Q: The target is a helix-turn-helix transcriptional regulator from Eubacteriales: MFSKTIFGERIKELRKSHSLTQQDVAAHLHLTRTQVSDMENGKSTTSIERLYMLTLYFDVSADYLLGLSDEPKRR

The starting antibody Fv, numbered sequentially along each chain, is: VH: EVQLQQSGAELVRPGASVKLSCTASGFTVAERRIHWVKQRPEQGLEWIGRILLGIGSLEYDPSFQGKATITADTSSNTAYLELSSLTSEDTAVYYCTRLPIKISGGDVYWGQGTSVTVSS VL: DIQMTQSPASLSASVGETVTITCRASGNISDLLAWYQQKQGKSPQLLVYNANKLADGVPSRFSGSGSGTQYSLKINSLQPEDFGSYYCQHLTLRGSMTFGGGTKLEVK

A model of the two together, with the target as the first chain:
């Protein structure tokens, strides 16, 4: 089952590991800071287009963000 | 294998424009960050900007705003640097480089550089 | 944005000597710092990443150290092929990539 909590936690971990604020992520993904916060806290999901942008932005696999794999490396 | 192949040397006149190319092989240019770096003769390295085409992300160093235009084309798998209103200060070698967001020992790639000479 | 101050700008040394090059960041860069070597007429080559990790194929006489705002590249027992230019570089998603001003290492 897809977990909004796992999705959000992985995004938060990636953001923090790169010393980014929620506003930094919001600016690059064309989101508001509140939308990033809601996503990180498991309150909302995102579109397929935003998932694509997240994989490129953080250089991680979609499977990792979706909780289908623990391996973050993009192929 | 990952490679960045840059276009050949340019000899140009002041006031003209030039467009340099950086063709990627072994990866899709839109899916990776491509940076451009300037090095004037006997000088250090200056970052010009970067493009991540897949998310529409484009950044320039403030000193290159209005001078440089970075684009990329997925059909040719090529990134471009256009320099406008050329002066002698633009005489330099220009590198393209693919750098990850967190550098690792195996994921740093540089093109061979393109020499641009601006002469009257 | 983060500014990188590299010193010295030039350095003369003999084969066999040990030299140290430093970079100071204008704010905490959390070890997101790389060192490059550039030989005349060549593209820069990665030596050290994440402040202290040696890139593949780089001789162990090179080492990086530092944290926070202060970082160093040390070259033990200089070899003839080590003469050239050295640059530190900081890269993050938050800001632009920045290079130190460079250090030209010349034979004495």
């Amino acid at each position: 089952m897809f977990s909004k909590t796992i999705f959000g936690e992985r995004i938060k971990e990636l953001r923090k590991s790169h010393s980014l604020t929620q506003q930094d992520v919001a600016a690059h993904l064309h989101l508001t800071r509140t939308q990033v916060s809601d996503m990180e806290n498991g309150k909302s999901t995102t579109s397929i287009e935003r998932l694509y942008m997240l994989t490129l932005y953080f250089d991680v696999s979609a499977d990792y963000l979706l909780g289908l794999s623990d391996e973050p490396k993009r192929r | 294998e990952v490679q960045l192949q840059q276009s050949g040397a340019e000899l140009v006149r002041p006031g003209a424009s030039v467009k340099l190319s950086c063709t990627a092989s072994g990866f899709t240019v839109a899916e990776r960050r491509i940076h451009w770096v300037k090095q004037r003769p006997e000088q250090g390295l200056e970052w010009i900007g970067r493009i991540l085409l897949g998310i529409g992300s484009l950044e320039y160093d403030p000193s290159f705003q209005g001078k440089a235009t970075i684009t990329a084309d997925t059909s040719s798998n090529t990134a471009y640097l256009e320099l406008s209103s050329l002066t002698s200060e633009d005489t330099a070698v220009y590198y393209c480089t693919r750098l990850p967001i967190k550098i690792s020992g195996g994921d740093v790639y540089w093109g061979q550089g393109t020499s641009v000479t601006v002469s009257s | 944005d983060i500014q990188m101050t590299q010193s010295p700008a030039s350095l003369s040394a003999s084969v066999g000597e040990t030299v140290t090059i430093t970079c100071r960041a204008s704010g905490n860069i959390s070890d997101l710092l790389a060192w490059y070597q550039q030989k005349q007429g060549k593209s820069p080559q990665l030596l050290v990443y994440n402040a202290n990790k040696l890139a593949d194929g780089v001789p162990s006489r090179f080492s990086g150290s530092g944290s926070g705002t202060q970082y160093s590249l040390k070259i033990n027992s200089l070899q003839p092929e080590d003469f050239g230019s050295y640059y530190c570089q900081h890269l993050t998603l938050r800001g632009s990539m920045t290079f130190g001003g460079g250090t030209k290492l010349e034979v004495k």

A: Every structure and binding outcome here comes from computation, not experiment.

Q: Heavy G54 grazes target Y52 and L56, while heavy I55 rests against target M53, L56 and Y57. Would heavy G54->I + I55->V make the binder better?

A: Probably not; it looks far worse, and no reliable pose emerges. Added bulk at 54 may crowd the target helix, or valine may cover it less well.

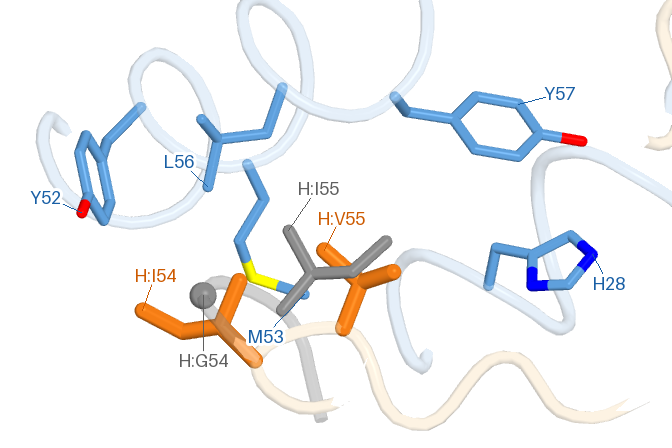
Heavy G54->I + I55->V by target Y52, M53, L56 and Y57, with old side chains gray, new ones orange and target residues blue. Here and below, any dashes link polar atoms that lie close in one sampled model; the text goes by what most predictions agree on, which may be fewer bonds.

Q: Heavy R32 forms a salt bridge with target D59, close to the like-charged target R74. True or false: heavy R32->L would favor binding.

A: False; it is predicted to disfavor binding strongly. The placement becomes uncertain, and losing the bridge probably costs more than relieving the repulsion saves.

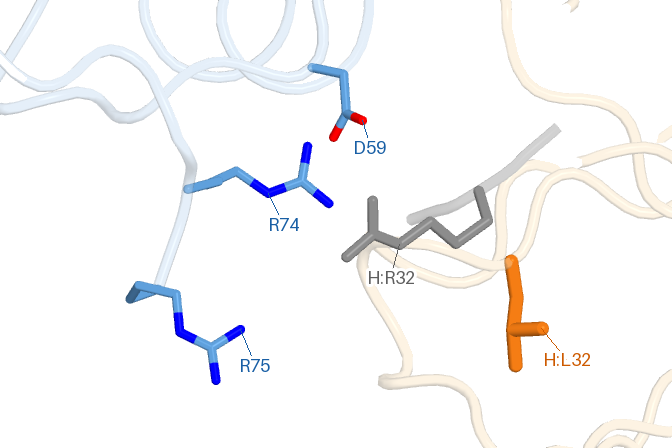
Heavy R32->L by target D59, R74 and R75.

Q: Heavy L52 contacts target L56, heavy P100 brushes target D59, and light L93 meets target H18 and L20. Does heavy L52->Y + heavy P100->V + light L93->F make a weaker binder?

A: Yes, a far weaker one in the prediction, with no dependable pose. The rings may be too large, or losing proline may loosen heavy CDR3.

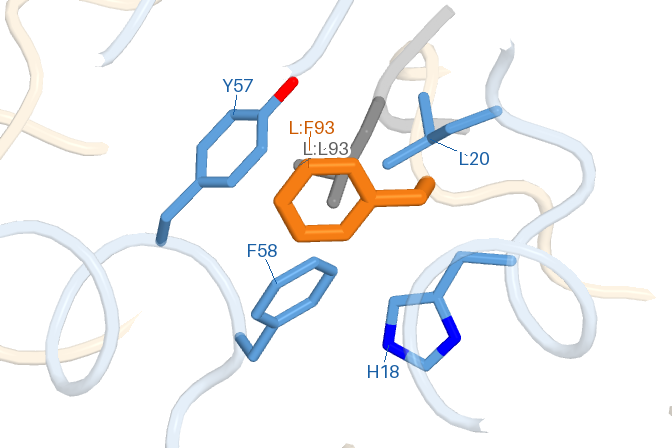
Light L93->F by target H18, L20, Y57 and F58.

Q: With heavy R32 bridging to target D59 and heavy G54 skimming target Y52 and L56, does the heavy R32->K + G54->A variant lose affinity?

A: Yes, much predicted affinity is lost, and the complex is poorly defined. Lysine may lack arginine's reach, or position 54 may need glycine's small size and backbone freedom.

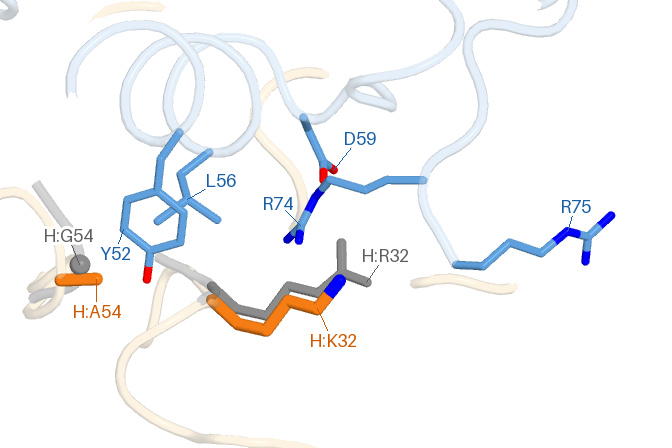
Heavy R32->K + G54->A by target Y52, L56, D59 and R74.

Q: Heavy I55 covers target M53, L56 and Y57, and heavy S57 just reaches target H28. After heavy I55->L + S57->P, how well does this binder bind?

A: Probably far less well, and its position is unresolved. Leucine's different branching could fit poorly, or proline could distort heavy CDR2.

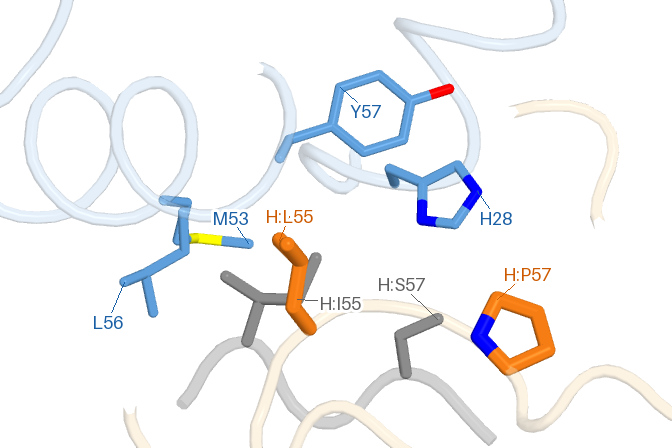
Heavy I55->L + S57->P by target H28, M53, L56 and Y57.

Q: Heavy R33 hydrogen-bonds to the backbone of target L56 and Y57. Light L93 contacts target H18 and L20, while light R94 engages the target's S19 backbone, L20 and D24. Would heavy R33->Y + light L93->R + light R94->S make the binder better?

A: Probably not; it looks worse, so the starting sequence remains the working design. No clear pose forms. Losing the salt bridge to target D24, or putting charge against target L20, may contribute.

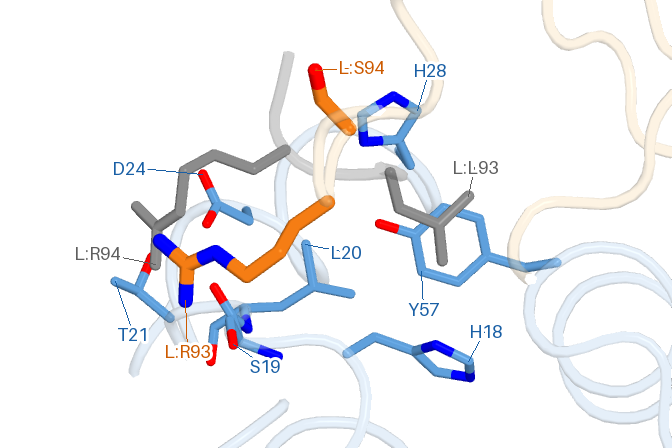
Light L93->R + R94->S, overlaid on the earlier design's pose, by target H18, S19, L20 and D24.

Q: Heavy G56 has no stable target contact, and light R94 holds target S19, L20 and D24. True or false: heavy G56->D + light R94->K would favor binding.

A: True, as predicted, and both changes enter the working design. Light K94 keeps target L20 and the D24 bridge but drops the S19 bond, while heavy D56 makes no lasting contact. Elsewhere, heavy R32 gains a hydrogen bond to the target R75 backbone, and heavy I101 meets target D59. The changed residues' own contacts don't explain the gain.

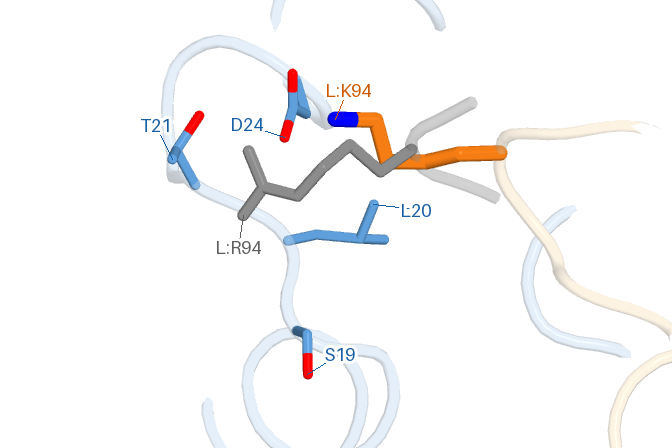
Light R94->K by target S19, L20, T21 and D24.

Q: Heavy L52 leans on target L56. Does heavy L52->Y alone make a weaker binder?

A: Yes, predicted binding is far weaker, with no trustworthy pose. This isolates the tyrosine, which is probably too bulky for a spot that suits leucine.

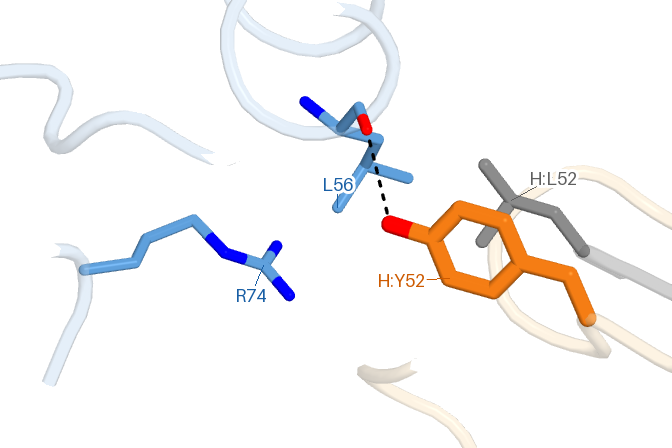
Heavy L52->Y by target L56 and R74.

Q: Heavy D107, in CDR3, only grazes target K73. Does the heavy D107->W variant lose affinity?

A: No, it gains predicted affinity and becomes the working design. Tryptophan lies against target K73, plausibly using the lysine's long hydrocarbon stem. Heavy K102, heavy I103 and light L32 gain contacts with target S17, L14 and H18, respectively, though heavy R33 loses its bond to target L56.

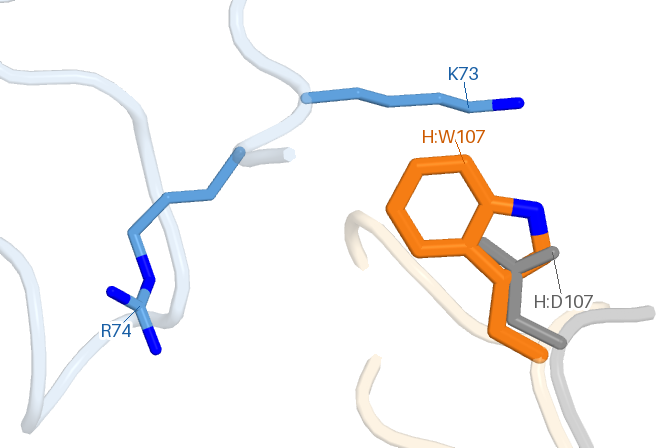
Heavy D107->W by target K73 and R74.

Q: Heavy I101 touches target F58 and D59, heavy I103 sits among target L14, V60, P72 and K73, and light S30 brushes target S19. After heavy I101->M + heavy I103->Y + light S30->K, how well does this binder bind?

A: Probably better than before, and all three changes carry forward. Heavy M101 keeps only target D59. Heavy Y103 retains target L14, V60 and P72, trades K73 for H18, and hydrogen-bonds to S17. Light K30 bonds to the target K16 backbone. The new hydrogen bonds may explain the gain, but no single change can be credited.

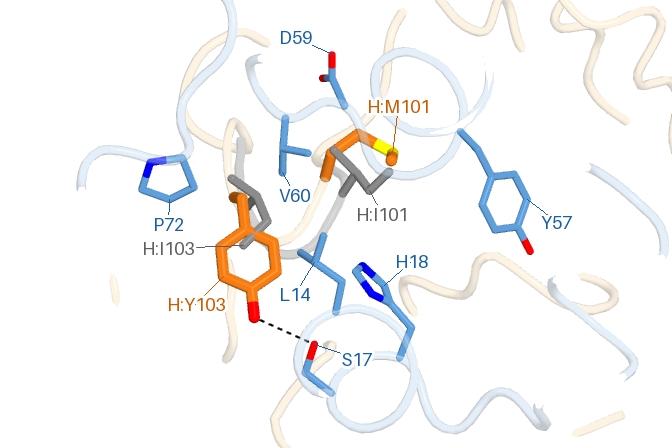
Heavy I101->M + I103->Y by target L14, S17, H18, D59, V60 and P72.

Q: Light K94 lies against target L20 and D24, forming a salt bridge with the latter. Would light K94->R make the binder better?

A: Probably not; it looks unchanged, so lysine stays. Arginine keeps the bridge and swaps target L20 for the S19 backbone bond, while heavy W107 gains target R75. Either positive residue seems adequate, hinting that heavy D56 mattered in the earlier pair.

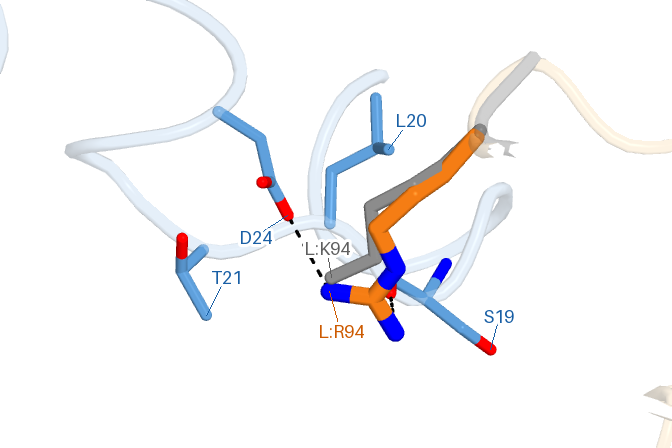
Light K94->R by target S19, L20, T21 and D24.

Q: Heavy R33 rests on target Y57 and bonds to its backbone. True or false: relative to the working design, heavy R33->K would favor binding.

A: False; predicted binding is about the same, and arginine stays. Lysine keeps the backbone bond without the packing, and heavy E31 gains a salt bridge to target R74. A long hydrogen-bond donor may be enough here.

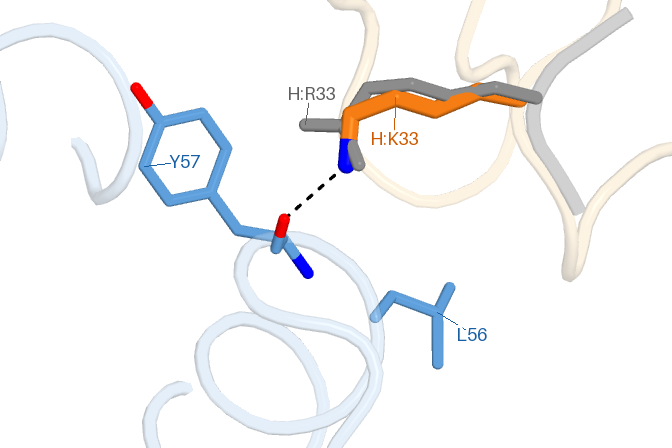
Heavy R33->K by target L56 and Y57.

Q: Heavy E31 bonds through its backbone to target R74, heavy K102 contacts target S17 and H18, and light L93 nestles among target H18, L20, Y57 and F58. Does heavy E31->M + heavy K102->Q + light L93->Y make a weaker binder?

A: Yes, it is expected to be far weaker. Heavy Q102 hydrogen-bonds to target S17 and H18, but heavy M31 loses steady contact and light Y93 keeps only target Y57. Heavy R32 loses its bonds to target D59 and R75, with heavy R98 taking over the D59 bridge. Tyrosine may fit the leucine's site poorly and shift the interface, though any of the changes could contribute.

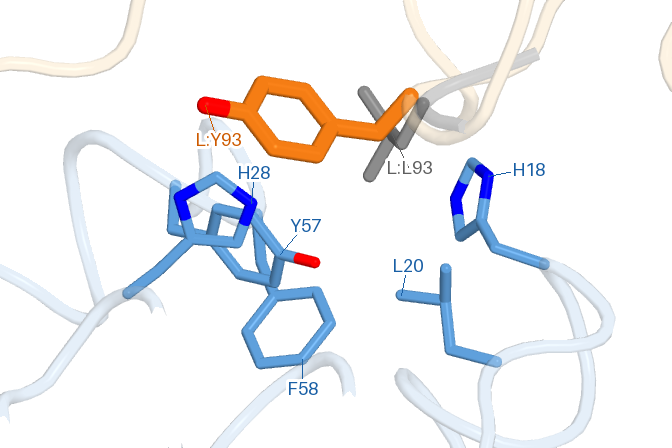
Light L93->Y by target H18, L20, Y57 and F58.

Q: Heavy A30 skims target L56, heavy R33 holds target Y57, and heavy Y103 engages target L14, S17, H18, V60 and P72. Does the heavy A30->P + R33->P + Y103->D variant lose affinity?

A: Yes, predicted affinity falls sharply. Heavy P30 still skims target L56, heavy P33 makes no stable contact, and heavy D103 keeps only target V60 and P72. Heavy R32 also loses its bond to target R75. Likely costs are that proline cannot donate a hydrogen bond and that aspartate is short and charged for a largely nonpolar site.

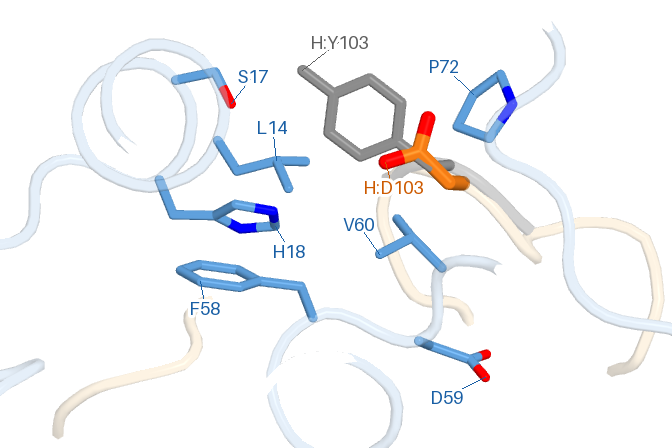
Heavy Y103->D by target L14, S17, H18, V60 and P72.

Q: Light L93 sits among target H18, L20, Y57 and F58. After light L93->I, how well does this binder bind?

A: Probably about as well as before, so leucine stays. Isoleucine touches the same residues, suggesting that aliphatic character and size matter more here than branching.

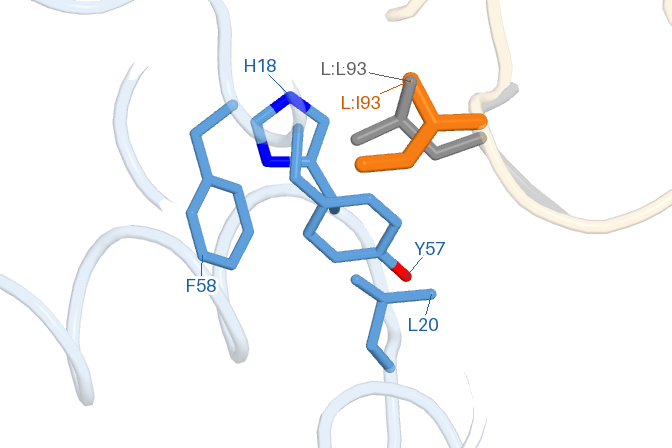
Light L93->I by target H18, L20, Y57 and F58.

Q: Heavy E31 makes a backbone hydrogen bond to target R74. Would heavy E31->S make the binder better?

A: Probably not; it looks unchanged, and glutamate stays. Serine makes the same backbone bond, so the negative charge appears dispensable.

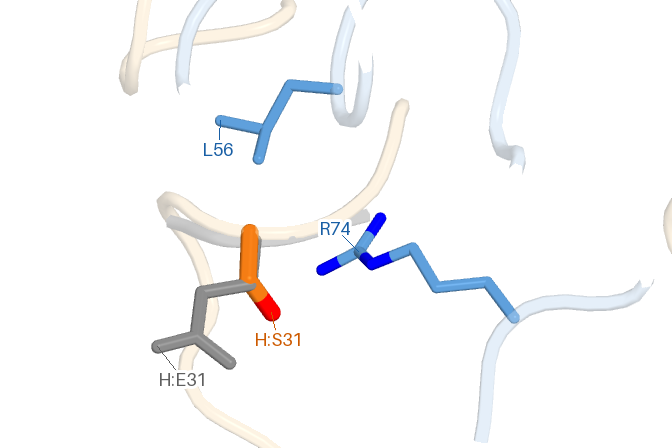
Heavy E31->S by target L56 and R74.

Q: Which design is best overall?

A: The one carrying heavy G56->D + I101->M + I103->Y + D107->W and light S30->K + R94->K. It is predicted to bind far better than the start, with a confidently modelled interface.

Its sequence is: VH: EVQLQQSGAELVRPGASVKLSCTASGFTVAERRIHWVKQRPEQGLEWIGRILLGIDSLEYDPSFQGKATITADTSSNTAYLELSSLTSEDTAVYYCTRLPMKYSGGWVYWGQGTSVTVSS VL: DIQMTQSPASLSASVGETVTITCRASGNIKDLLAWYQQKQGKSPQLLVYNANKLADGVPSRFSGSGSGTQYSLKINSLQPEDFGSYYCQHLTLKGSMTFGGGTKLEVK

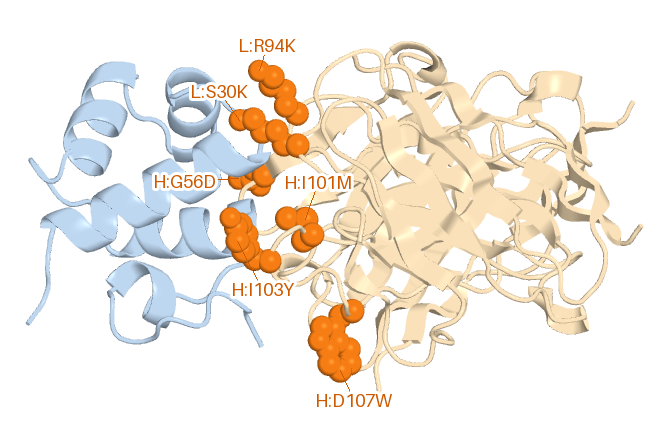
The final complex, with the target pale blue, the binder pale orange and side chains that differ from the start as orange spheres.

Q: What does this target want from a binder?

A: The predictions favor medium aliphatic side chains on its nonpolar patches: heavy L52 and I55 around target L56, and leucine or isoleucine at light 93 among target H18, L20, Y57 and F58. They favor positive partners for its acids, with arginine at heavy 32 for target D59 and lysine or arginine at light 94 for target D24. Either also serves at heavy 33, bonding to the target Y57 backbone.

Aromatic rings look best placed in heavy CDR3: W107 against target K73, and Y103 across target L14, S17, H18, V60 and P72, though that tyrosine is supported only together with heavy M101 and light K30.

The predictions argue against leucine at heavy 32 and tyrosine at heavy 52. Less certainly, since these come only in combinations, they also discourage enlarging heavy G54, rings or charge at light 93, aspartate at heavy 103, and new prolines in heavy CDR1 or CDR2.